The target is the gliding motility regulatory protein of Aquisphaera giovannonii.

Target sequence: MRRALEEEPMMPVQIRPGQAEVHPPLRILLADDNKLLRASIRALLRGLGHSVEAVSNGREAVESAAREEFDVVLLDVQMPEMGGLEAARALRRQAGGHRPRIVGLSAEGVEHGAYSVAGMDAFLVKPIRLADLIGITARRISPP

Starting binder sequence: EEEEEEEEEEEERKLFPRDARVLAAWKEEMKKEIDDSKEDRRIYKEEKERLIEEVKEMFKNGEYAEELIKILNQ

Predicted structure:
Amino acid sequence: MRRALEEEPMMPVQIRPGQAEVHPPLRILLADDNKLLRASIRALLRGLGHSVEAVSNGREAVESAAREEFDVVLLDVQMPEMGGLEAARALRRQAGGHRPRIVGLSAEGVEHGAYSVAGMDAFLVKPIRLADLIGITARRISPP
Amino acid sequence: EEEEEEEEEEEERKLFPRDARVLAAWKEEMKKEIDDSKEDRRIYKEEKERLIEEVKEMFKNGEYAEELIKILNQ
């Protein structure tokens, strides 16, 4: 059962043509230590209309989230100084009334059991696709 | 069924300007960050090729896909 979470509704990897949901502007925090991968993801998200704060490690991510509220936090799992799992735990320990959606950016073939325990809500498997970013930032209107 | 297919094509038409803008912005931002190192050039090429393949998968209308790919290859 290596990929059971792949069927989770909150992690669609393909957006079917004809899906017309509006992507509301979100405040997104992105942490990834590779400058070009960070730039790539940031550019795609900004092109989709989102506000993106990008940092290069988990410590900076925690510091940024302490000063500013974010709707979504994307955390590369493997970062120097403070990895994504440690950063997720720190974000969940922060006091406050808001709770961002935390999405891990994971390598292919890595066991993902610890992600939920660390407080991550979802994960994407690298390499990150535009469809992945559309899917995790789409807001579904839940009927009351 | 035939109405559903026409709606998908109409949605692709509505999304094309956004996707063109997204890819153009992506290219501009990547060029700002890349230096002439072999590693940076390799990563940029791989990311670009991945986006091209993704665009081919996303659009049933090949003309839209070709236009988006042109933006990436400018």

All structures here are modelled, and each effect on binding is a computational judgment of the predicted interface rather than a measurement.

## Mutant 1: D19Y

Asp19, in the binder's first helix, makes no lasting contact with the target. With tyrosine in its place, predicted affinity increases. The new ring rests against target Leu130, probably covering a nonpolar surface that a short, charged side chain cannot use. This mutant becomes the parent sequence.

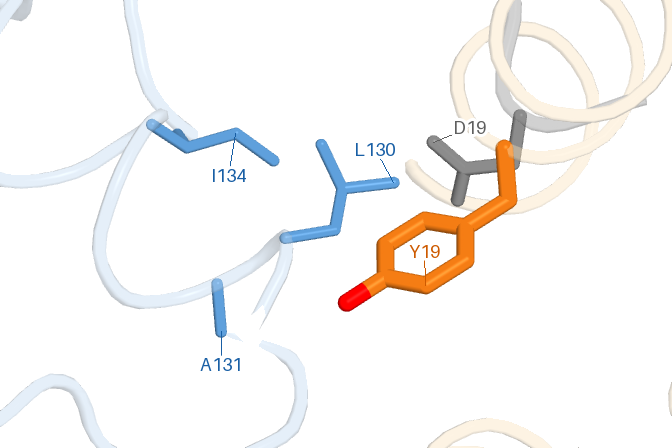
D19Y near target Leu130, Ala131 and Ile134, with the old side chain in gray, the new one in orange and target residues in blue. Dashes in these pictures mark polar contacts in a single prediction; the text follows the consensus of the predictions, so the two can differ.

## Mutant 2: R21F and E47A

Binder Arg21 only grazes target Gly47, while Glu47, in the second helix, lies against target Leu37 and Ser40 and hydrogen-bonds to the serine. The modelled interaction gets weaker, and the parent is retained. Phe21 adds no contact, and Ala47 hardly reaches Ser40. The loss of the glutamate's contacts is a plausible cause, although the substitutions are not tested separately.

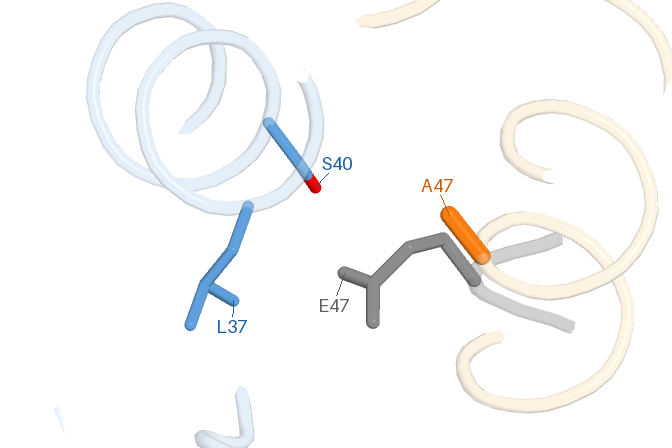
E47A with target Leu37 and Ser40.

## Mutant 3: W26L and R50L

Trp26, in the first helix, covers target Ser40, Ala43 and Leu44 and hydrogen-bonds to Ser40; Arg50, in the second, contacts target Pro127. The mutant comes out far behind in the prediction and is dropped. Both leucines keep the same neighbors, but Leu26 offers less surface than an indole and cannot form its hydrogen bond. This suggests that the tryptophan matters, without excluding a cost at position 50.

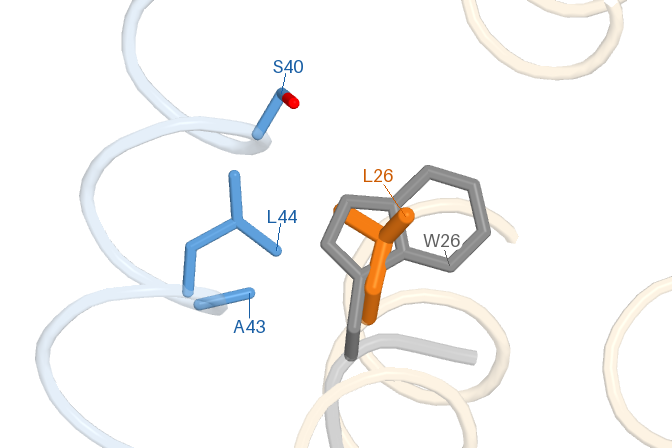
W26L against target Ser40, Ala43 and Leu44.

## Mutant 4: L15G

Leu15, in the first helix, makes only glancing contact with target Gly18. Predicted affinity is essentially unchanged by glycine, so the parent stays. Gly15 skims target Pro17 and Gly18, and new backbone hydrogen bonds link binder Glu11 to Gly18 and binder Arg18 to Pro17. Either the leucine contributes little or these adjustments offset its removal.

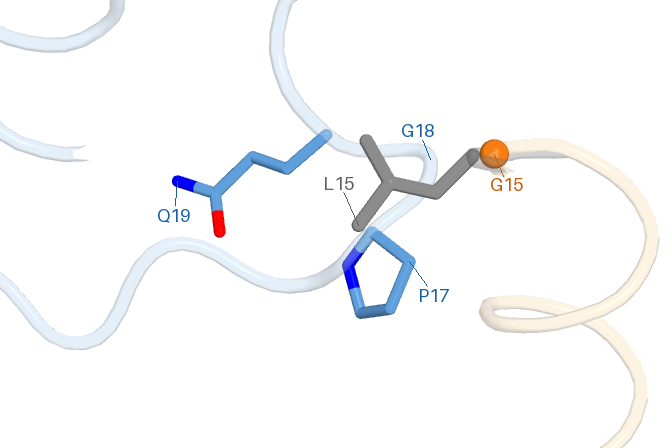
L15G beside target Pro17, Gly18 and Gln19.

## Mutant 5: E33D

Glu33, at the end of the first helix, touches target Ala39 and forms a salt bridge with target Arg42. The shorter acid is level with the parent by the score and is not adopted. Asp33 still touches Ala39, but neither it nor binder Glu29 now pairs with Arg42. These salt bridges appear dispensable, as is common for ion pairs exposed to water.

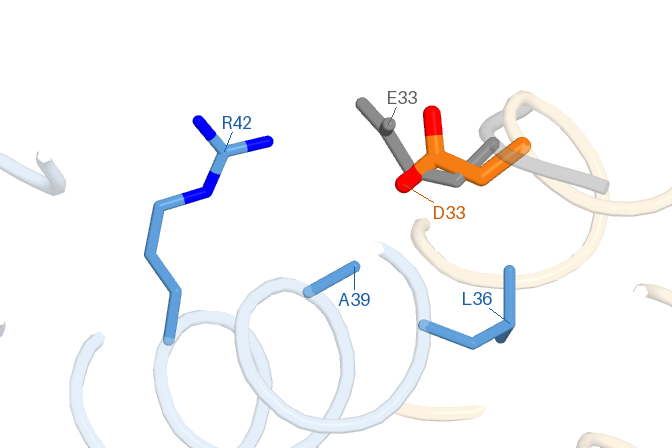
E33D with target Leu36, Ala39 and Arg42.

## Mutant 6: E29Y and E54R

Glu29, in the first helix, pairs with target Arg42 and Arg46 and touches Ala43. Glu54, in the second, lies against target Arg129 and Leu130 and hydrogen-bonds to the backbone of Leu130 and Ala131. The combination is computed to be strongly unfavorable and is discarded.

The binder can no longer be placed reliably, so new contacts cannot be assigned. Both substitutions remove an acid beside a target arginine, and Arg54 cannot accept hydrogen bonds from backbone amides, so either could contribute.

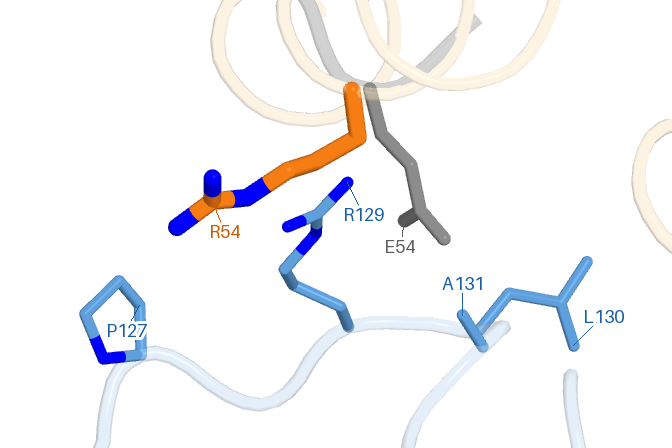
E54R, overlaid on the parent's pose, with target Pro127, Arg129, Leu130 and Ala131.

## Mutant 7: M30I and E57S

Met30, in the first helix, contacts target Leu36, Ala39 and Ser40, and Glu57, in the second, forms a salt bridge with target Arg129. The modelled interaction is about as strong as before, and the parent is kept. Ile30 reaches the same residues, whereas Ser57 has no steady partner. Another hydrophobic side chain seems adequate at position 30, and the ion pair seems to add little.

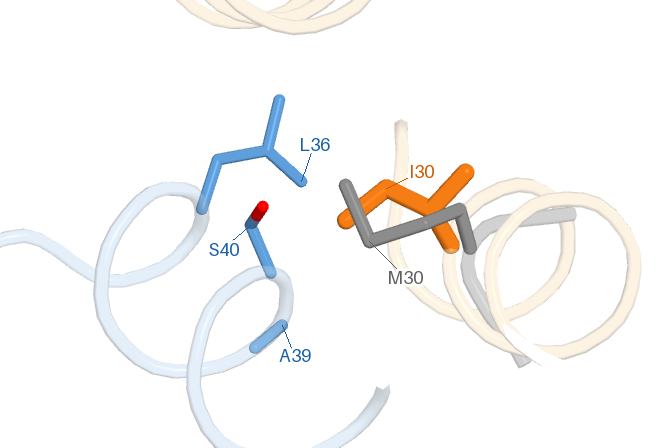
M30I against target Leu36, Ala39 and Ser40.

## Mutant 8: M30L

Here Met30, on the same target patch of Leu36, Ala39 and Ser40, is replaced alone. The prediction shows no clear difference, leaving the parent in place. Leu30 preserves these contacts, which suggests that the site accepts a medium-sized nonpolar group without requiring methionine's shape.

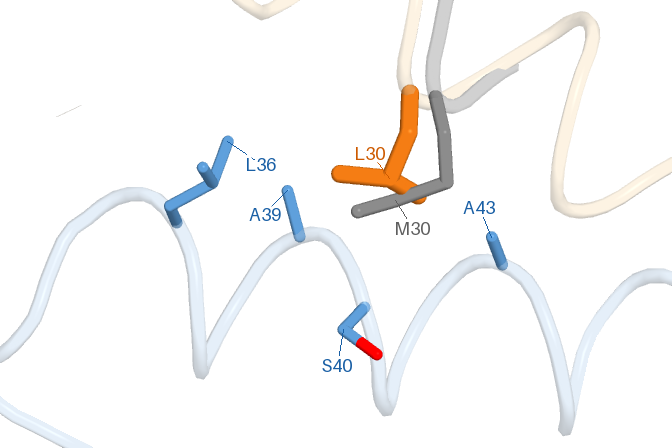
M30L with target Leu36, Ala39, Ser40 and Ala43.

## Mutant 9: E11N and L23F

In the first helix, Glu11 touches target Gly18, and Leu23 brushes target Leu44 and Leu130. This mutant is inferior by the score and is set aside. Asn11 loses its hold on the target, and Phe23 only brushes Leu130. Such small contact changes do not clearly explain the result or show which substitution is responsible.

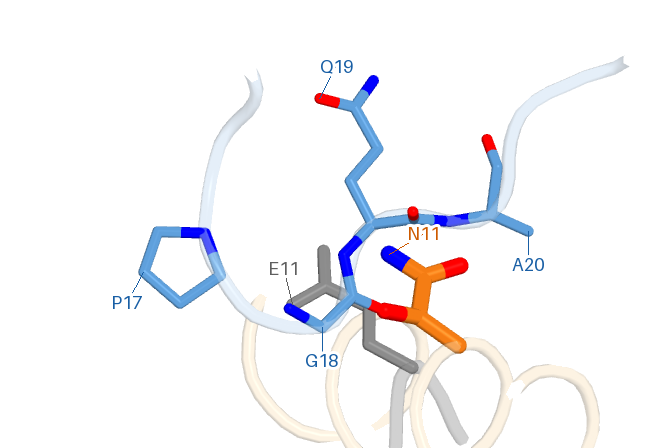
E11N near target Pro17, Gly18, Gln19 and Ala20.

## Mutant 10: D40A and M58T

Both sites are in the second helix: Asp40 pairs with target Lys35 and touches Leu36, and Met58 contacts target Pro17 and Ala131. Predicted affinity holds steady, and the parent is unchanged. Ala40 keeps Leu36 without the salt bridge, and Thr58 keeps only Pro17. The lost interactions are probably peripheral.

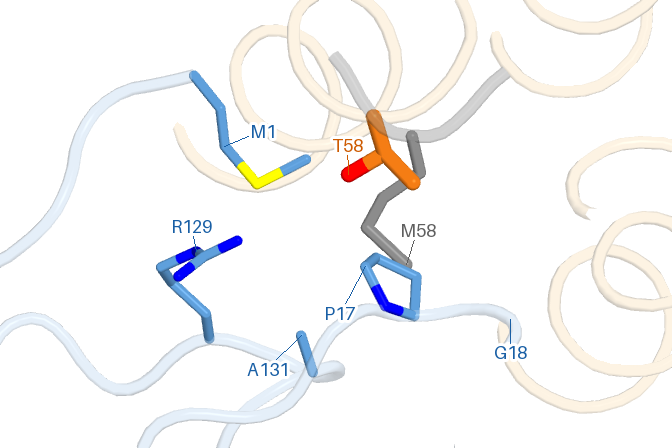
M58T with target Pro17, Gly18, Arg129 and Ala131.

## Mutant 11: R50H and L51E

Binder Arg50 rests on target Pro127, and its neighbor Leu51 lightly touches target Leu44. Predicted affinity decreases sharply, and the mutant is rejected. The model finds no dependable binding arrangement. A short carboxylate facing the nonpolar surface around Leu44 may be costly to bury, but the histidine could also be at fault.

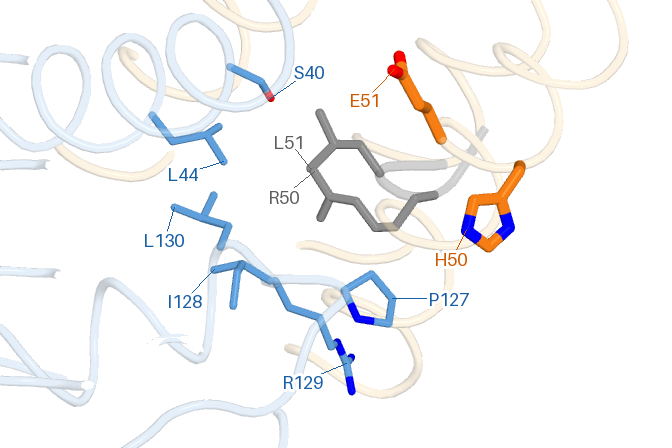
R50H and L51E, overlaid on the parent's pose, with target Ser40, Leu44, Pro127 and Leu130.

## Mutant 12: M30L and E54L

The M30L substitution over target Leu36, Ala39 and Ser40 is now combined with replacement of Glu54, the hydrogen-bond partner of the target backbone at Leu130 and Ala131. The modelled interaction gets much weaker, so the parent stands.

Leu30 no longer reaches Leu36, and Leu54 touches only Arg129. Because M30L alone is neutral, E54L is the likely cause. Target Leu130 and Ala131 begin a helix, where backbone amides typically lack partners; a carboxylate can cap them, whereas leucine cannot.

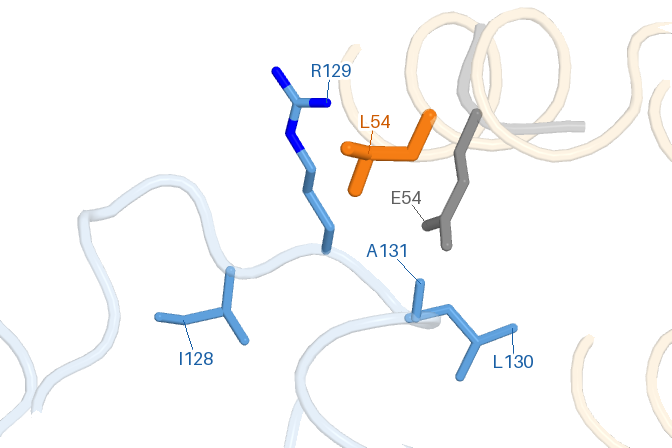
E54L with target Ile128, Arg129, Leu130 and Ala131.

## Mutant 13: E29D and D40E

These substitutions alter the length of two binder acids: Glu29, paired with target Arg42 and Arg46, and Asp40, paired with target Lys35. The mutant roughly ties with the parent in the prediction and is not carried forward. Asp29 touches target Ala43 but loses its salt bridges, while Glu40 retains Lys35 and Leu36. Ion pairing at position 29 again appears to matter little.

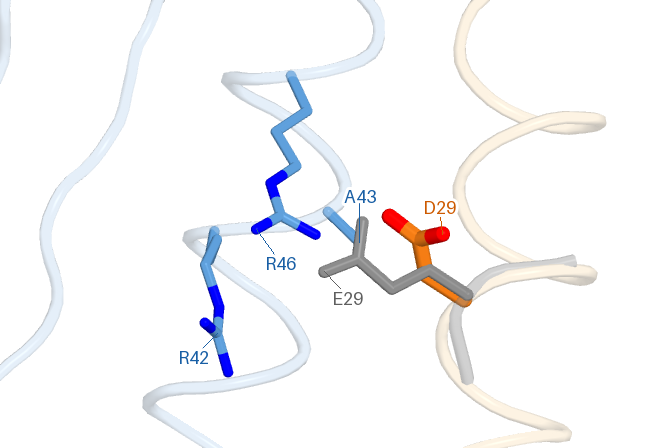
E29D with target Arg42, Ala43 and Arg46.

## Mutant 14: E57K and M58E

Binder Glu57 pairs with target Arg129, and Met58 lies against target Pro17 and Ala131. The change is computed to be about neutral, and the parent remains. Lys57 makes no lasting contact, and Glu58 just reaches Arg129. Tolerance of a charge reversal fits a minor role for this edge, although the new acid may partly compensate.

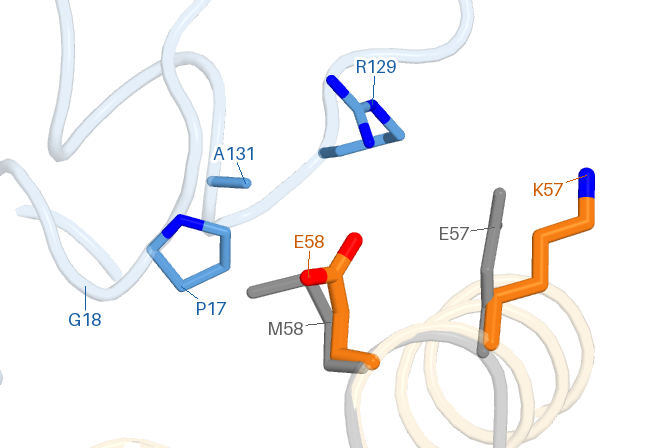
E57K and M58E near target Pro17, Gly18, Arg129 and Ala131.

## Mutant 15: R50I and L51K

Arg50, on target Pro127, and Leu51, at the margin of target Leu44, are again replaced together. The score is comparable to the parent's, and neither substitution is kept.

Ile50 maintains the Pro127 contact, while Lys51 lies along Leu44 and hydrogen-bonds to target Ser40. Lysine's long aliphatic stem may cover the leucine while its amine reaches a polar partner, which Glu51 might not manage. Arginine is not required at position 50 in this context, adding to the suspicion that W26L drives the decline in mutant 3.

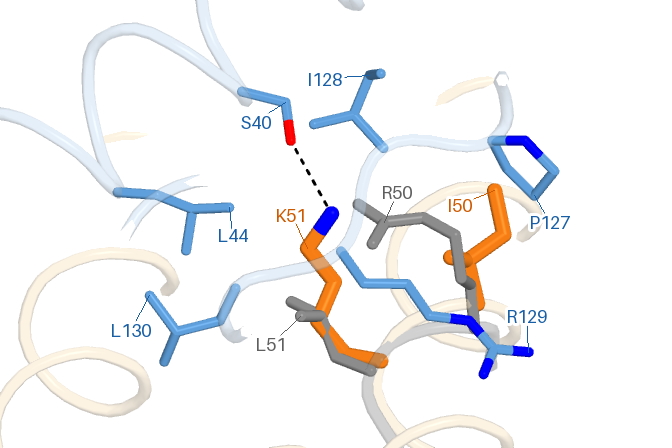
R50I and L51K with target Ser40, Leu44, Pro127 and Leu130.

## Mutant 16: V22Y and I43T

Val22, in the first helix, sits among target Leu44, Gly47, Leu48 and Leu130; Ile43, in the second, contacts target Leu36. Predicted affinity decreases, and the parent is retained. Tyr22 loses Leu44, while Thr43 still meets Leu36 with a smaller, more polar side chain. A rigid ring may fit poorly among the leucines, or threonine may cover Leu36 less well.

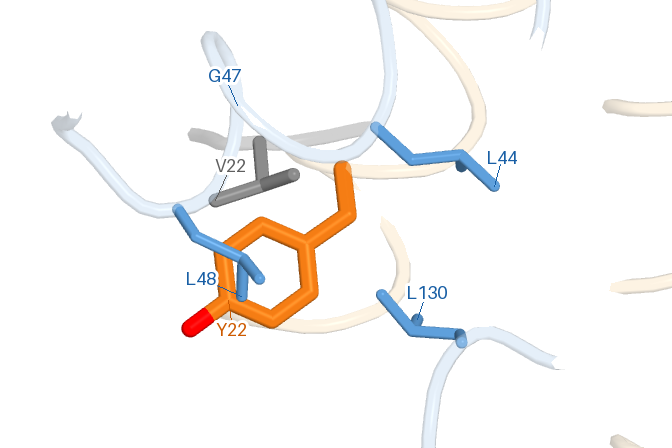
V22Y among target Leu44, Gly47, Leu48 and Leu130.

## Mutant 17: E54G

This substitution alone removes the Glu54 side chain that contacts target Arg129 and bonds to the backbone of Leu130 and Ala131. It is computed to be unfavorable and is not adopted. Gly54 has no steady contact with the target, and glycine may also loosen the binder's helix. Glycine, leucine and arginine all lack a side-chain hydrogen-bond acceptor, supporting a capping role for the glutamate.

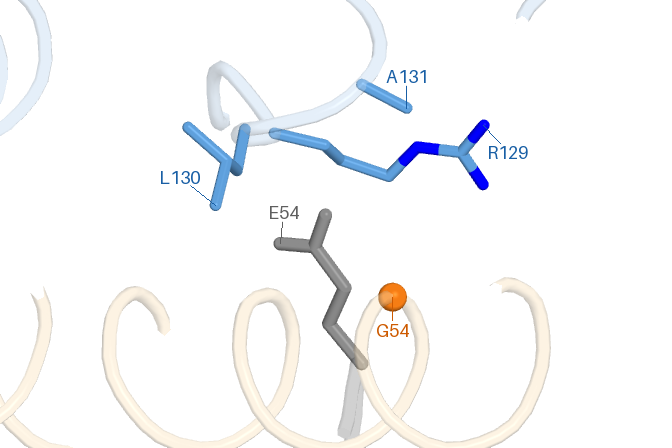
E54G with target Arg129, Leu130 and Ala131.

## Mutant 18: V22M and I43F

Val22, among target Leu44, Gly47, Leu48 and Leu130, and Ile43, on target Leu36, both receive larger nonpolar side chains. The mutant comes out ahead in the prediction and becomes the parent sequence.

The binder shifts on the target. Met22 leaves Gly47 but keeps the leucines and extends to Leu133 and Ile134, while Phe43 spans Leu36 and Leu37. Binder Leu51 also gains target Leu130, and Trp26 loses target Ala43. Fuller hydrophobic coverage is the likely benefit, with flexible methionine reaching where tyrosine does not, but neither substitution can be credited alone.

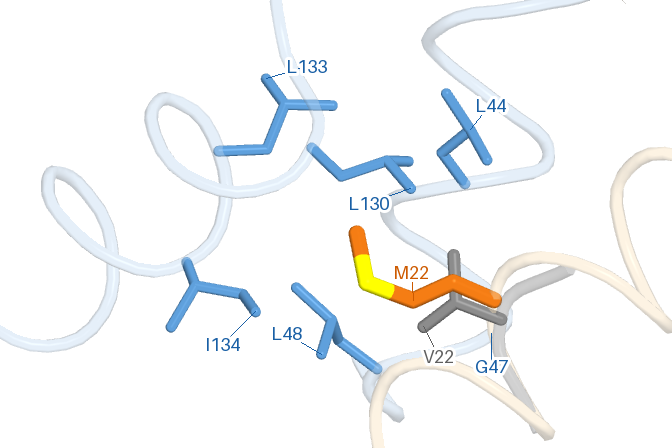
V22M, with the previous binder overlaid on the new pose, among target Leu44, Leu48, Leu130, Leu133 and Ile134.

## Final design and target preferences

The best design is mutant 18, which carries D19Y, V22M and I43F. It is far superior to the starting binder by the score, and its interface is predicted with confidence.

Final binder sequence: EEEEEEEEEEEERKLFPRYARMLAAWKEEMKKEIDDSKEDRRFYKEEKERLIEEVKEMFKNGEYAEELIKILNQ

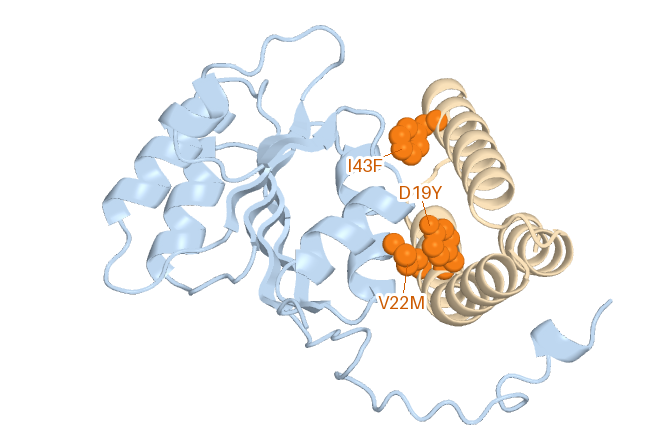
The final complex, with the target in pale blue, the binder in pale orange and the side chains that differ from the start as orange spheres.

The predictions favor broad nonpolar coverage of target Leu44, Leu48, Leu130, Leu133 and Ile134, here supplied by an aromatic residue at binder position 19 and a long, flexible one at 22. Over target Leu36, Leu37 and Ala39, they favor a large hydrophobic side chain at 43, judged only together with position 22, and accept methionine, leucine or isoleucine at 30.

The best-supported polar requirement is a glutamate at binder position 54, bonded to the target backbone at Leu130 and Ala131. Tryptophan at 26, which covers target Leu44 and bonds to Ser40, also appears worth keeping. Salt bridges from binder positions 29, 33, 40 and 57 can be lost with little predicted cost.

The clearest change to avoid is removal of the acceptor at 54. On the weaker evidence of paired substitutions, the predictions also disfavor smaller residues at 26 or 47, an acid at 51, tyrosine at 22 and a small polar residue at 43.